Redesigning a minibinder against RecX

The surface covered by this binder is a mostly helical stretch of the regulatory protein RecX from a Saprospiraceae bacterium. Leucine and isoleucine side chains lie among polar and charged ones, with a tyrosine-bearing loop alongside. The 63-residue binder meets it mainly through its first and third helices.

Target sequence: MIDPKKKQQILRYCAGQDRSHLEVRLKLIQLKIYGADLESVLTELIQQDFLNEERFARSFVRGKFRMKGWGREKIARELARHELSDYIMRRAWQEIDEEEYRTSAQDQATKIAQPFISSRLPAPQIRKKVYDALRRRGFEHDIVWNAVETLEIEE

Starting binder: MAIPFSAAELEILRRLARRARGKGKLPSKLRRVIDRLENGGEEPSEEDIDEFINFFLNDDDDD

All structures and effects here come from computation, with no experimental measurement. Each round modifies the reference, meaning the best design so far. Target residues are labelled RecX, and all others belong to the binder.

Round 1. The replacements are Pro4 to Ile, Phe5 to Tyr, Asp50 to Ala and Asp63 to Val. The first two positions rest on RecX Tyr34, Asp50 hydrogen-bonds to RecX Gln30, and Asp63 pairs with RecX Lys74. Predicted affinity falls, so the starting design remains the reference. Ile4 and Tyr5 preserve their packing, but Ala50 keeps only a backbone hydrogen bond and Val63 cannot form a salt bridge. These polar losses may be responsible.

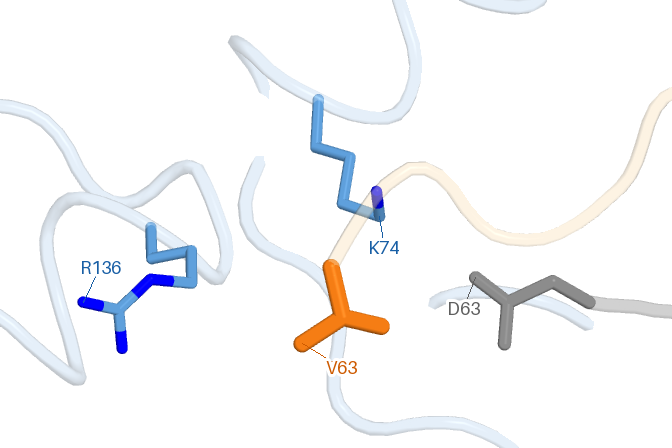
Asp63 to Val near RecX Lys74 and Arg136, with the old binder laid onto the new pose (old side chain gray, new orange, target residues blue). Each close-up shows one of several predicted models, with close polar atoms joined by dashes; the description keeps to bonds found in a majority of the models.

Round 2. Arg21 to Leu and Asp61 to Asn alter positions without steady target contacts, while Ile53 to Val shortens a side chain touching RecX Leu26, Ile29 and Gln30. The variant is expected to be a weaker binder and is dropped. Val53 no longer reaches RecX Ile29, and Asp63 loses its salt bridge, but the cause cannot be pinned on any one replacement.

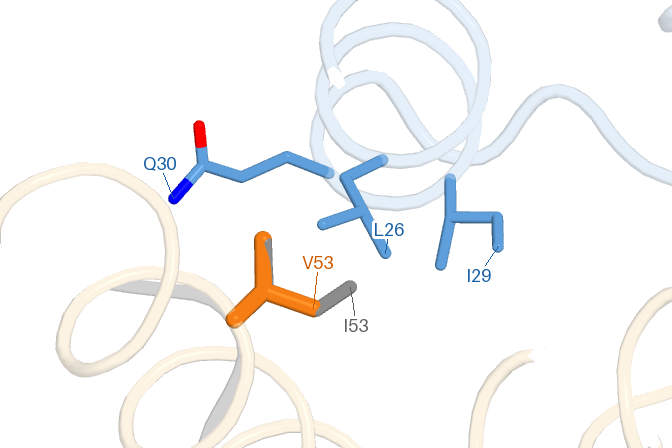
Ile53 to Val beside RecX Leu26, Ile29 and Gln30.

Round 3. Leu13 to Glu, Ile53 to Tyr and Asp60 to Asn come together. Leu13 grazes RecX Leu26, Ile53 packs against it, and Asp60 sits near the like-charged RecX Glu78. The set is predicted to diminish binding greatly, and no reliable pose emerges. Tyrosine may be too bulky here, or glutamate may disturb a nonpolar region.

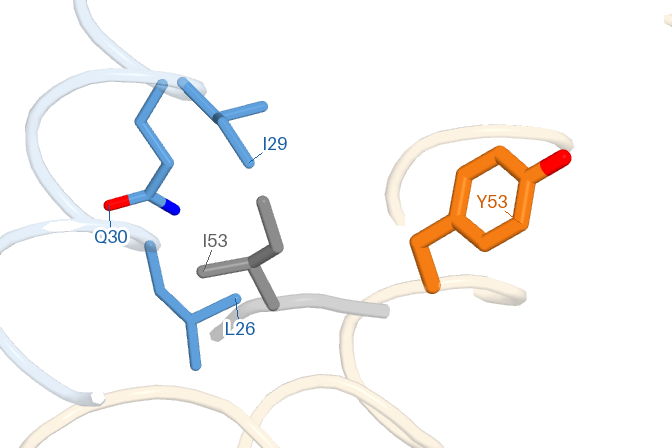
Ile53 to Tyr by RecX Leu26, Ile29 and Gln30, with the variant laid onto the earlier pose.

Round 4. The replacements are Ser6 to Pro, Asp50 to Asn, Phe56 to Tyr and Asp60 to Ser. Ser6 brushes RecX Gly35, Asp50 bonds to RecX Gln30, Phe56 has a backbone hydrogen bond to RecX Arg81, and Asp60 faces RecX Glu78. Predicted affinity rises, and this becomes the reference. Pro6 settles on RecX Tyr34, while Tyr56 packs against RecX Leu26 and Arg81 and adds a hydrogen bond to the latter's backbone. Ser60 removes a likely repulsion, although Asp61 now approaches the same glutamate. Together these gains seem to outweigh the hydrogen bonds lost at position 50.

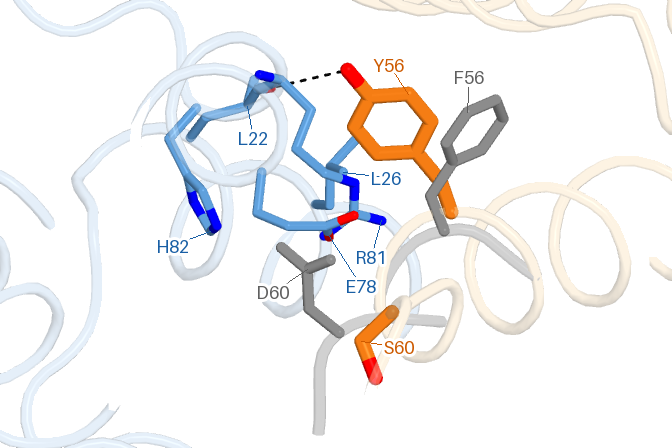
Phe56 to Tyr and Asp60 to Ser with RecX Leu26, Glu78 and Arg81.

Round 5. Glu46 to Asp shortens the salt-bridge partner of RecX Lys32, Ile53 to Met changes the residue over RecX Leu26 and Ile29, and Asp61 to Ala removes a charge near RecX Glu78. A much weaker binder is expected, so the reference stays. Asp46 loses the lysine, Met53 shifts toward RecX Lys27, and Asn54 lets go of RecX Gln30. The third helix probably fits less well.

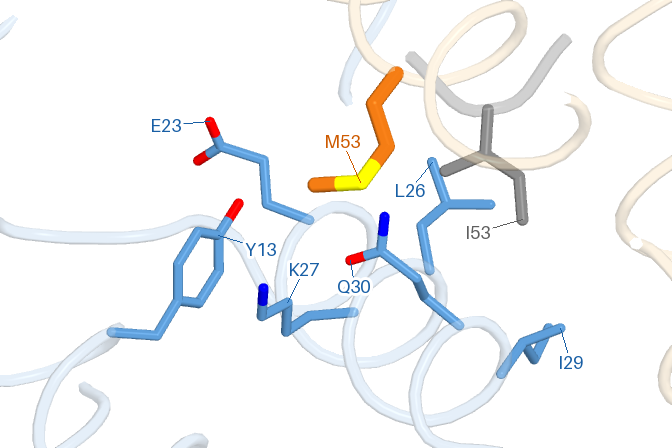
Ile53 to Met among RecX Leu26, Lys27, Ile29 and Gln30.

Round 6. Here the replacements are Glu9 to Ser, Arg15 to Glu and Leu57 to Phe. Glu9 hydrogen-bonds to the backbone of RecX Gly35, Arg15 pairs with RecX Glu83, and Leu57 lies against RecX Glu23 and Leu26. Predicted affinity falls sharply, and the binder cannot be placed with confidence. Reversing the charge opposite RecX Glu83 is one plausible cause, along with a serine too short to reach or a crowded phenylalanine.

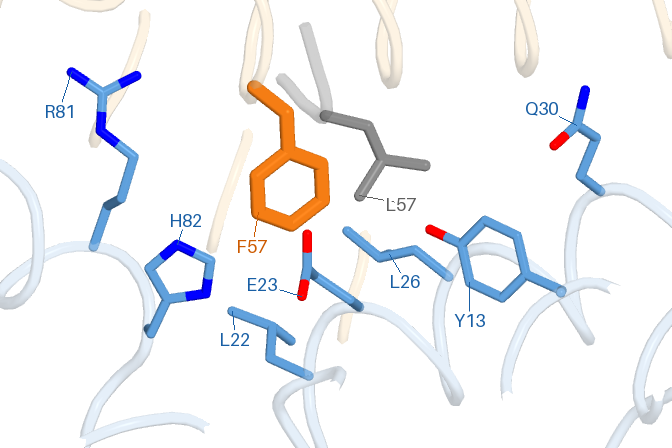
Leu57 to Phe near RecX Glu23 and Leu26.

Round 7. Leu13 to Arg, Leu16 to Glu and Asp63 to Leu are combined. Leu16 packs against RecX Leu22 and Leu26, whereas Leu13 only skims RecX Leu26 and Asp63 now only skims RecX Lys74. This is predicted to diminish binding severely, again without a dependable pose. Charged groups probably suit the leucine patch poorly, since burying them costs their contact with water.

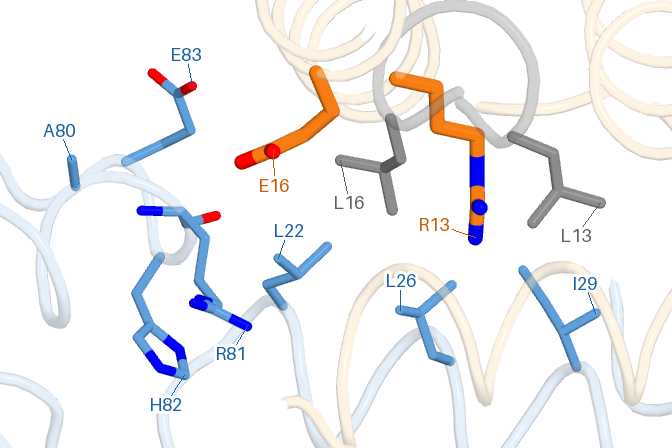
Leu16 to Glu and Leu13 to Arg beside RecX Leu22 and Leu26.

Round 8. The replacements are Arg15 to Glu, Asn50 to Gln, Ser60 to Asn and Asp62 to Val. Arg15 and Asp62 form salt bridges with RecX Glu83 and Lys64, while the other two make only glancing contacts. The result is expected to be a far weaker binder. Gln50 hydrogen-bonds to RecX Gln30, and Asn60 to RecX Glu23 and His82. These apparently cannot compensate for losing both salt bridges and the bond from Tyr56 to the RecX Arg81 backbone.

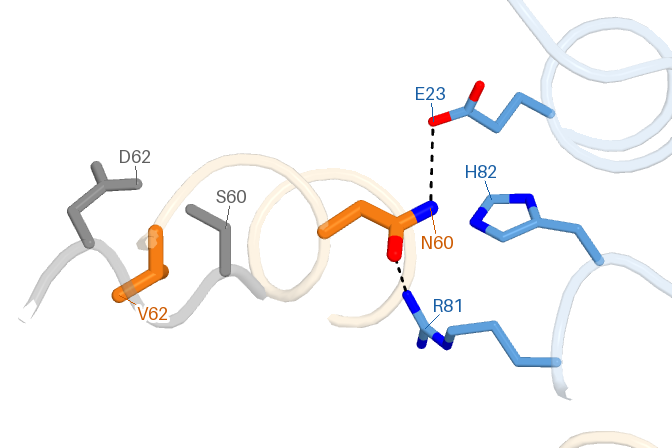
Asp62 to Val and Ser60 to Asn near RecX Glu23, Arg81 and His82, with the old binder laid onto the new pose.

Round 9. Leu16 to Gln and Arg19 to Asn accompany Asp62 to Trp and Asp63 to Met. Leu16 covers RecX Leu22 and Leu26, Arg19 packs on RecX Arg81 and pairs with RecX Glu83, and the aspartates lie by RecX Lys64 and Lys74. Predicted affinity falls steeply. Gln16 hydrogen-bonds to RecX Glu83 but leaves RecX Leu26, Asn19 loses the salt bridge, and neither tail residue holds a contact. The first helix likely needs the nonpolar packing, the charge, or both.

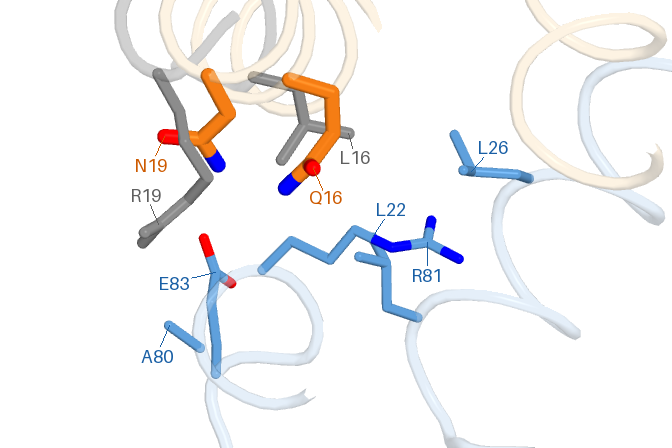
Leu16 to Gln and Arg19 to Asn with RecX Leu22, Leu26, Arg81 and Glu83.

Round 10. The replacements are Pro4 to Arg, Phe5 to Pro, Ile53 to Val and Asp59 to Leu. Pro4 now has no steady contact, Phe5 and Ile53 both touch RecX Ile29, and the backbone of Asp59 bonds to RecX Arg81. Predicted affinity is essentially unchanged, and the reference is kept. Pro5 and Val53 both miss RecX Ile29, while Leu59 adds packing on RecX Arg81 and Ile3 on RecX Tyr34. Gains and losses may cancel.

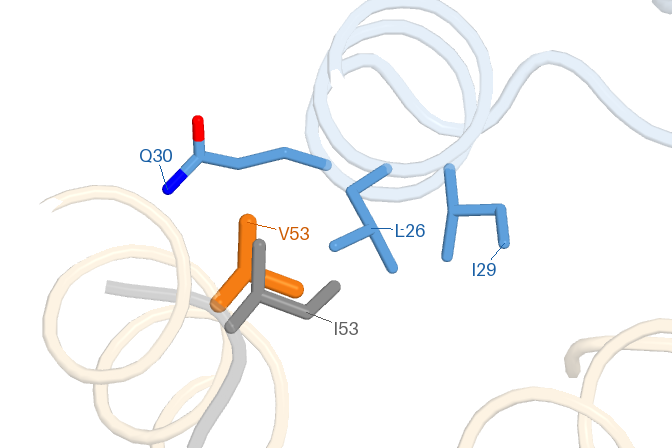
Ile53 to Val against RecX Leu26, Ile29 and Gln30.

Round 11. Phe5 to Leu, Ile53 to Ser and Leu57 to Glu alter one residue on RecX Ile29 and Tyr34 and two on RecX Leu26. The combination is predicted to diminish binding greatly. Ser53 hydrogen-bonds to RecX Gln30 and Glu57 to RecX Tyr13, but both leave RecX Leu26. Polar bonds seem a poor trade for covering that leucine.

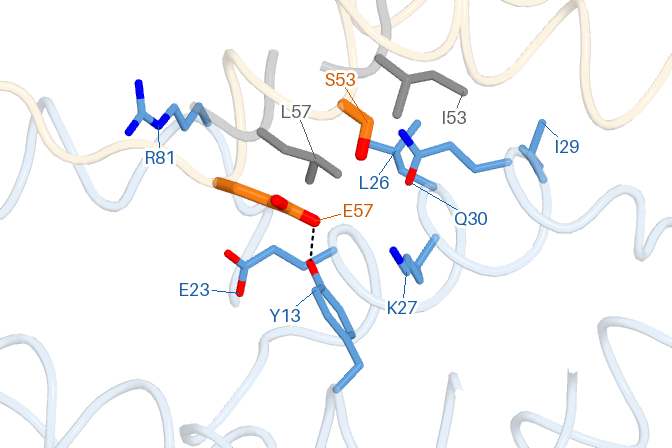
Leu57 to Glu and Ile53 to Ser around RecX Tyr13, Leu26 and Gln30.

Round 12. The replacements are Leu16 to Gln, Arg19 to Thr, Asn50 to Tyr and Asp63 to Ser. Leu16 sits on the RecX leucines, Arg19 spans RecX Arg81 and Glu83, and the others hardly touch the target. A much weaker binder is expected. Tyr50 packs on RecX Gln30, but Gln16 misses RecX Leu26, Thr19 has no steady partner, and Tyr56 loses its hydrogen bonds. The resemblance to round 9 points toward positions 16 and 19.

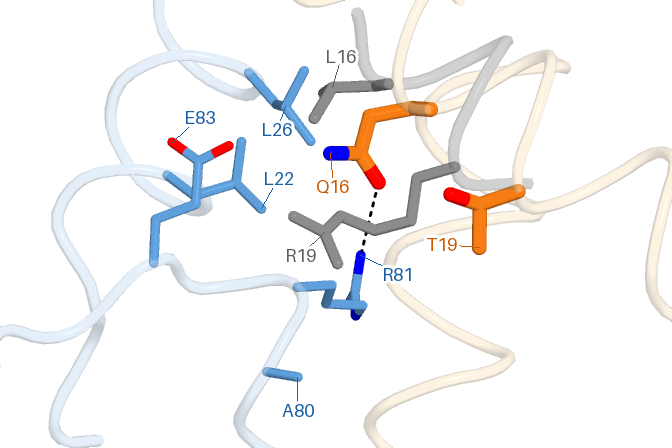
Leu16 to Gln and Arg19 to Thr near RecX Leu22, Leu26, Arg81 and Glu83.

Round 13. Arg15 to His, Tyr56 to Val and Asp62 to Glu change the partners of RecX Glu83, Arg81 and Lys64, respectively. Predicted affinity falls. Both salt bridges disappear, and Val56 gives up the side-chain contacts with RecX Arg81. It retains the backbone hydrogen bond and the packing on RecX Leu26, which may limit the damage.

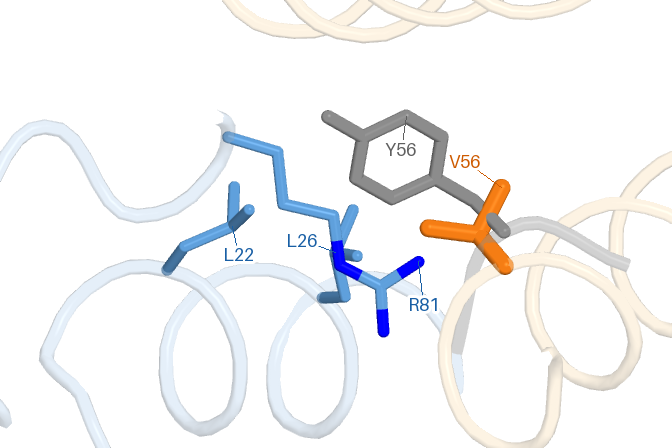
Tyr56 to Val beside RecX Leu22, Leu26 and Arg81.

Round 14. The replacements are Ile53 to Gln, Tyr56 to Asp and Ser60 to Tyr. Ile53 and Tyr56 both cover RecX Leu26, and Ser60 grazes RecX Glu78. Together they are predicted to diminish binding heavily. The pose shifts, Gln53 scarcely reaches RecX Gln30, and Asp56 ends up near the like-charged RecX Glu23. Tyr60 finds RecX Lys64 and Trp70, evidently too little to offset the lost central packing.

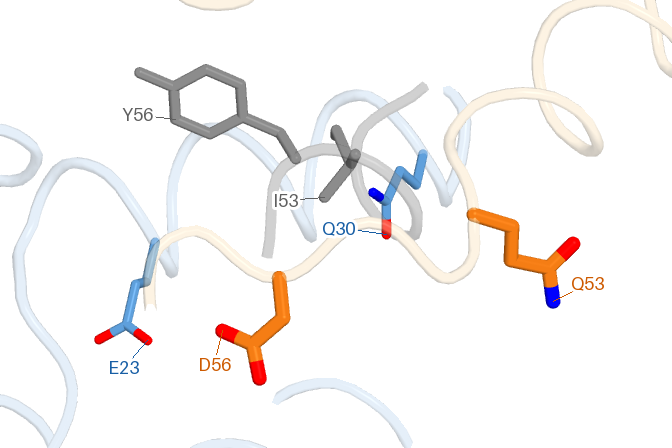
Ile53 to Gln and Tyr56 to Asp near RecX Glu23 and Gln30, with the old binder laid onto the new pose.

Round 15. Glu9 to Ile, Arg19 to Lys, Glu46 to Lys and Asn54 to Ser affect the polar contacts with RecX Gly35, Glu83, Lys32 and Gln30, in that order. Predicted affinity falls a long way. Lys19 keeps its salt bridge and Ser54 its hydrogen bond. Ile9 still packs but has no side-chain group to bond with RecX Gly35, and Lys46 cannot pair with RecX Lys32, making these the likelier causes.

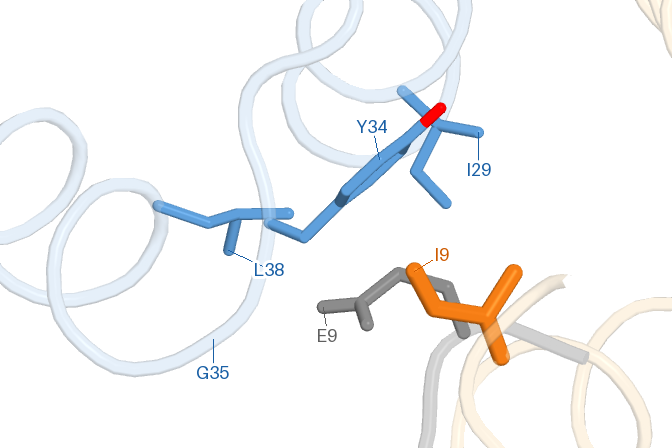
Glu9 to Ile among RecX Ile29, Tyr34, Gly35 and Leu38.

Round 16. The replacements are Glu9 to Gln, Glu46 to Lys, Ile53 to Leu and Phe55 to Leu. The glutamates engage RecX Gly35 and Lys32, Ile53 lies on RecX Leu26, and Phe55 brushes RecX Arg81. The variant is expected to be a far weaker binder and has no trustworthy pose. As in round 15, both glutamates are gone, suggesting that at least one matters.

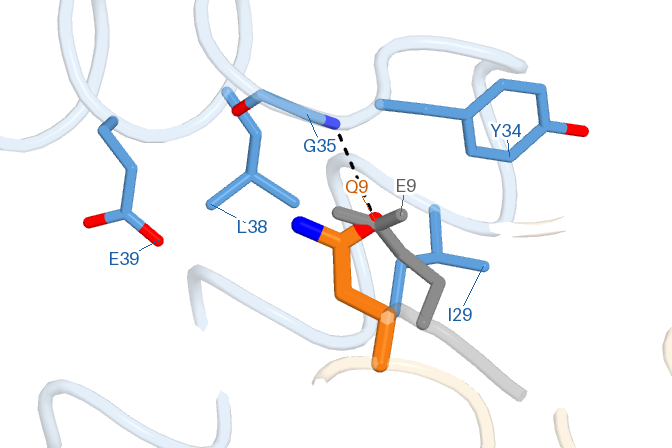
Glu9 to Gln by RecX Ile29, Tyr34 and Gly35.

Round 17. Met1 to Gly and Asn58 to Gly remove side chains with no steady target contact, and Ile53 to Val trims the residue on RecX Leu26, Ile29 and Gln30. The set is predicted to boost binding and becomes the reference. Val53 keeps RecX Leu26 and Gln30, and neither glycine gains a partner, so the contacts do not explain the improvement. Given rounds 2 and 10, valine looks tolerated, though not demonstrably helpful.

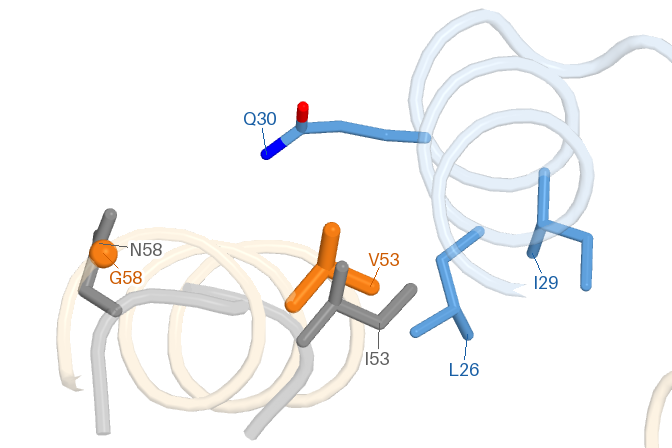
Ile53 to Val next to RecX Leu26, Ile29 and Gln30.

The round 17 design is the best overall and carries the replacements from rounds 4 and 17. Its interface is modelled with confidence, and it is expected to be a much stronger binder than the starting design.

Final binder: GAIPFPAAELEILRRLARRARGKGKLPSKLRRVIDRLENGGEEPSEEDINEFVNFYLGDSDDD

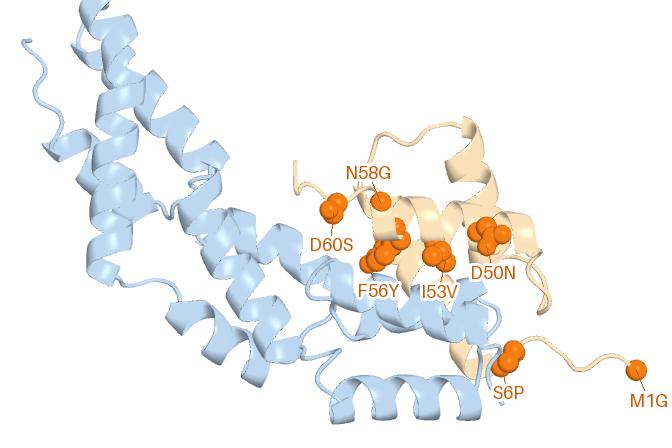
The final complex, with RecX pale blue, the binder pale orange and side chains that differ from the start as orange spheres.

Since replacements always came in groups, the preferences at individual positions are inferences. The predictions favor nonpolar cover for RecX Leu26 and its neighbors: leucine at binder positions 16 and 57, valine or isoleucine at 53, and tyrosine at 56, which also hydrogen-bonds to the RecX Arg81 backbone. Phe5 and Pro6 supply packing on RecX Tyr34.

Around that center, they favor long, charged side chains: Arg15 and Arg19 facing RecX Glu83, Glu46 facing RecX Lys32, and Glu9 reaching the RecX Gly35 backbone. Asn54 adds a hydrogen bond to RecX Gln30. They disfavor polar or charged residues over the leucine patch, bulkier residues at 53, and charge reversals at 15 or 46. New hydrogen bonds at the edges do not appear to make up for lost central packing.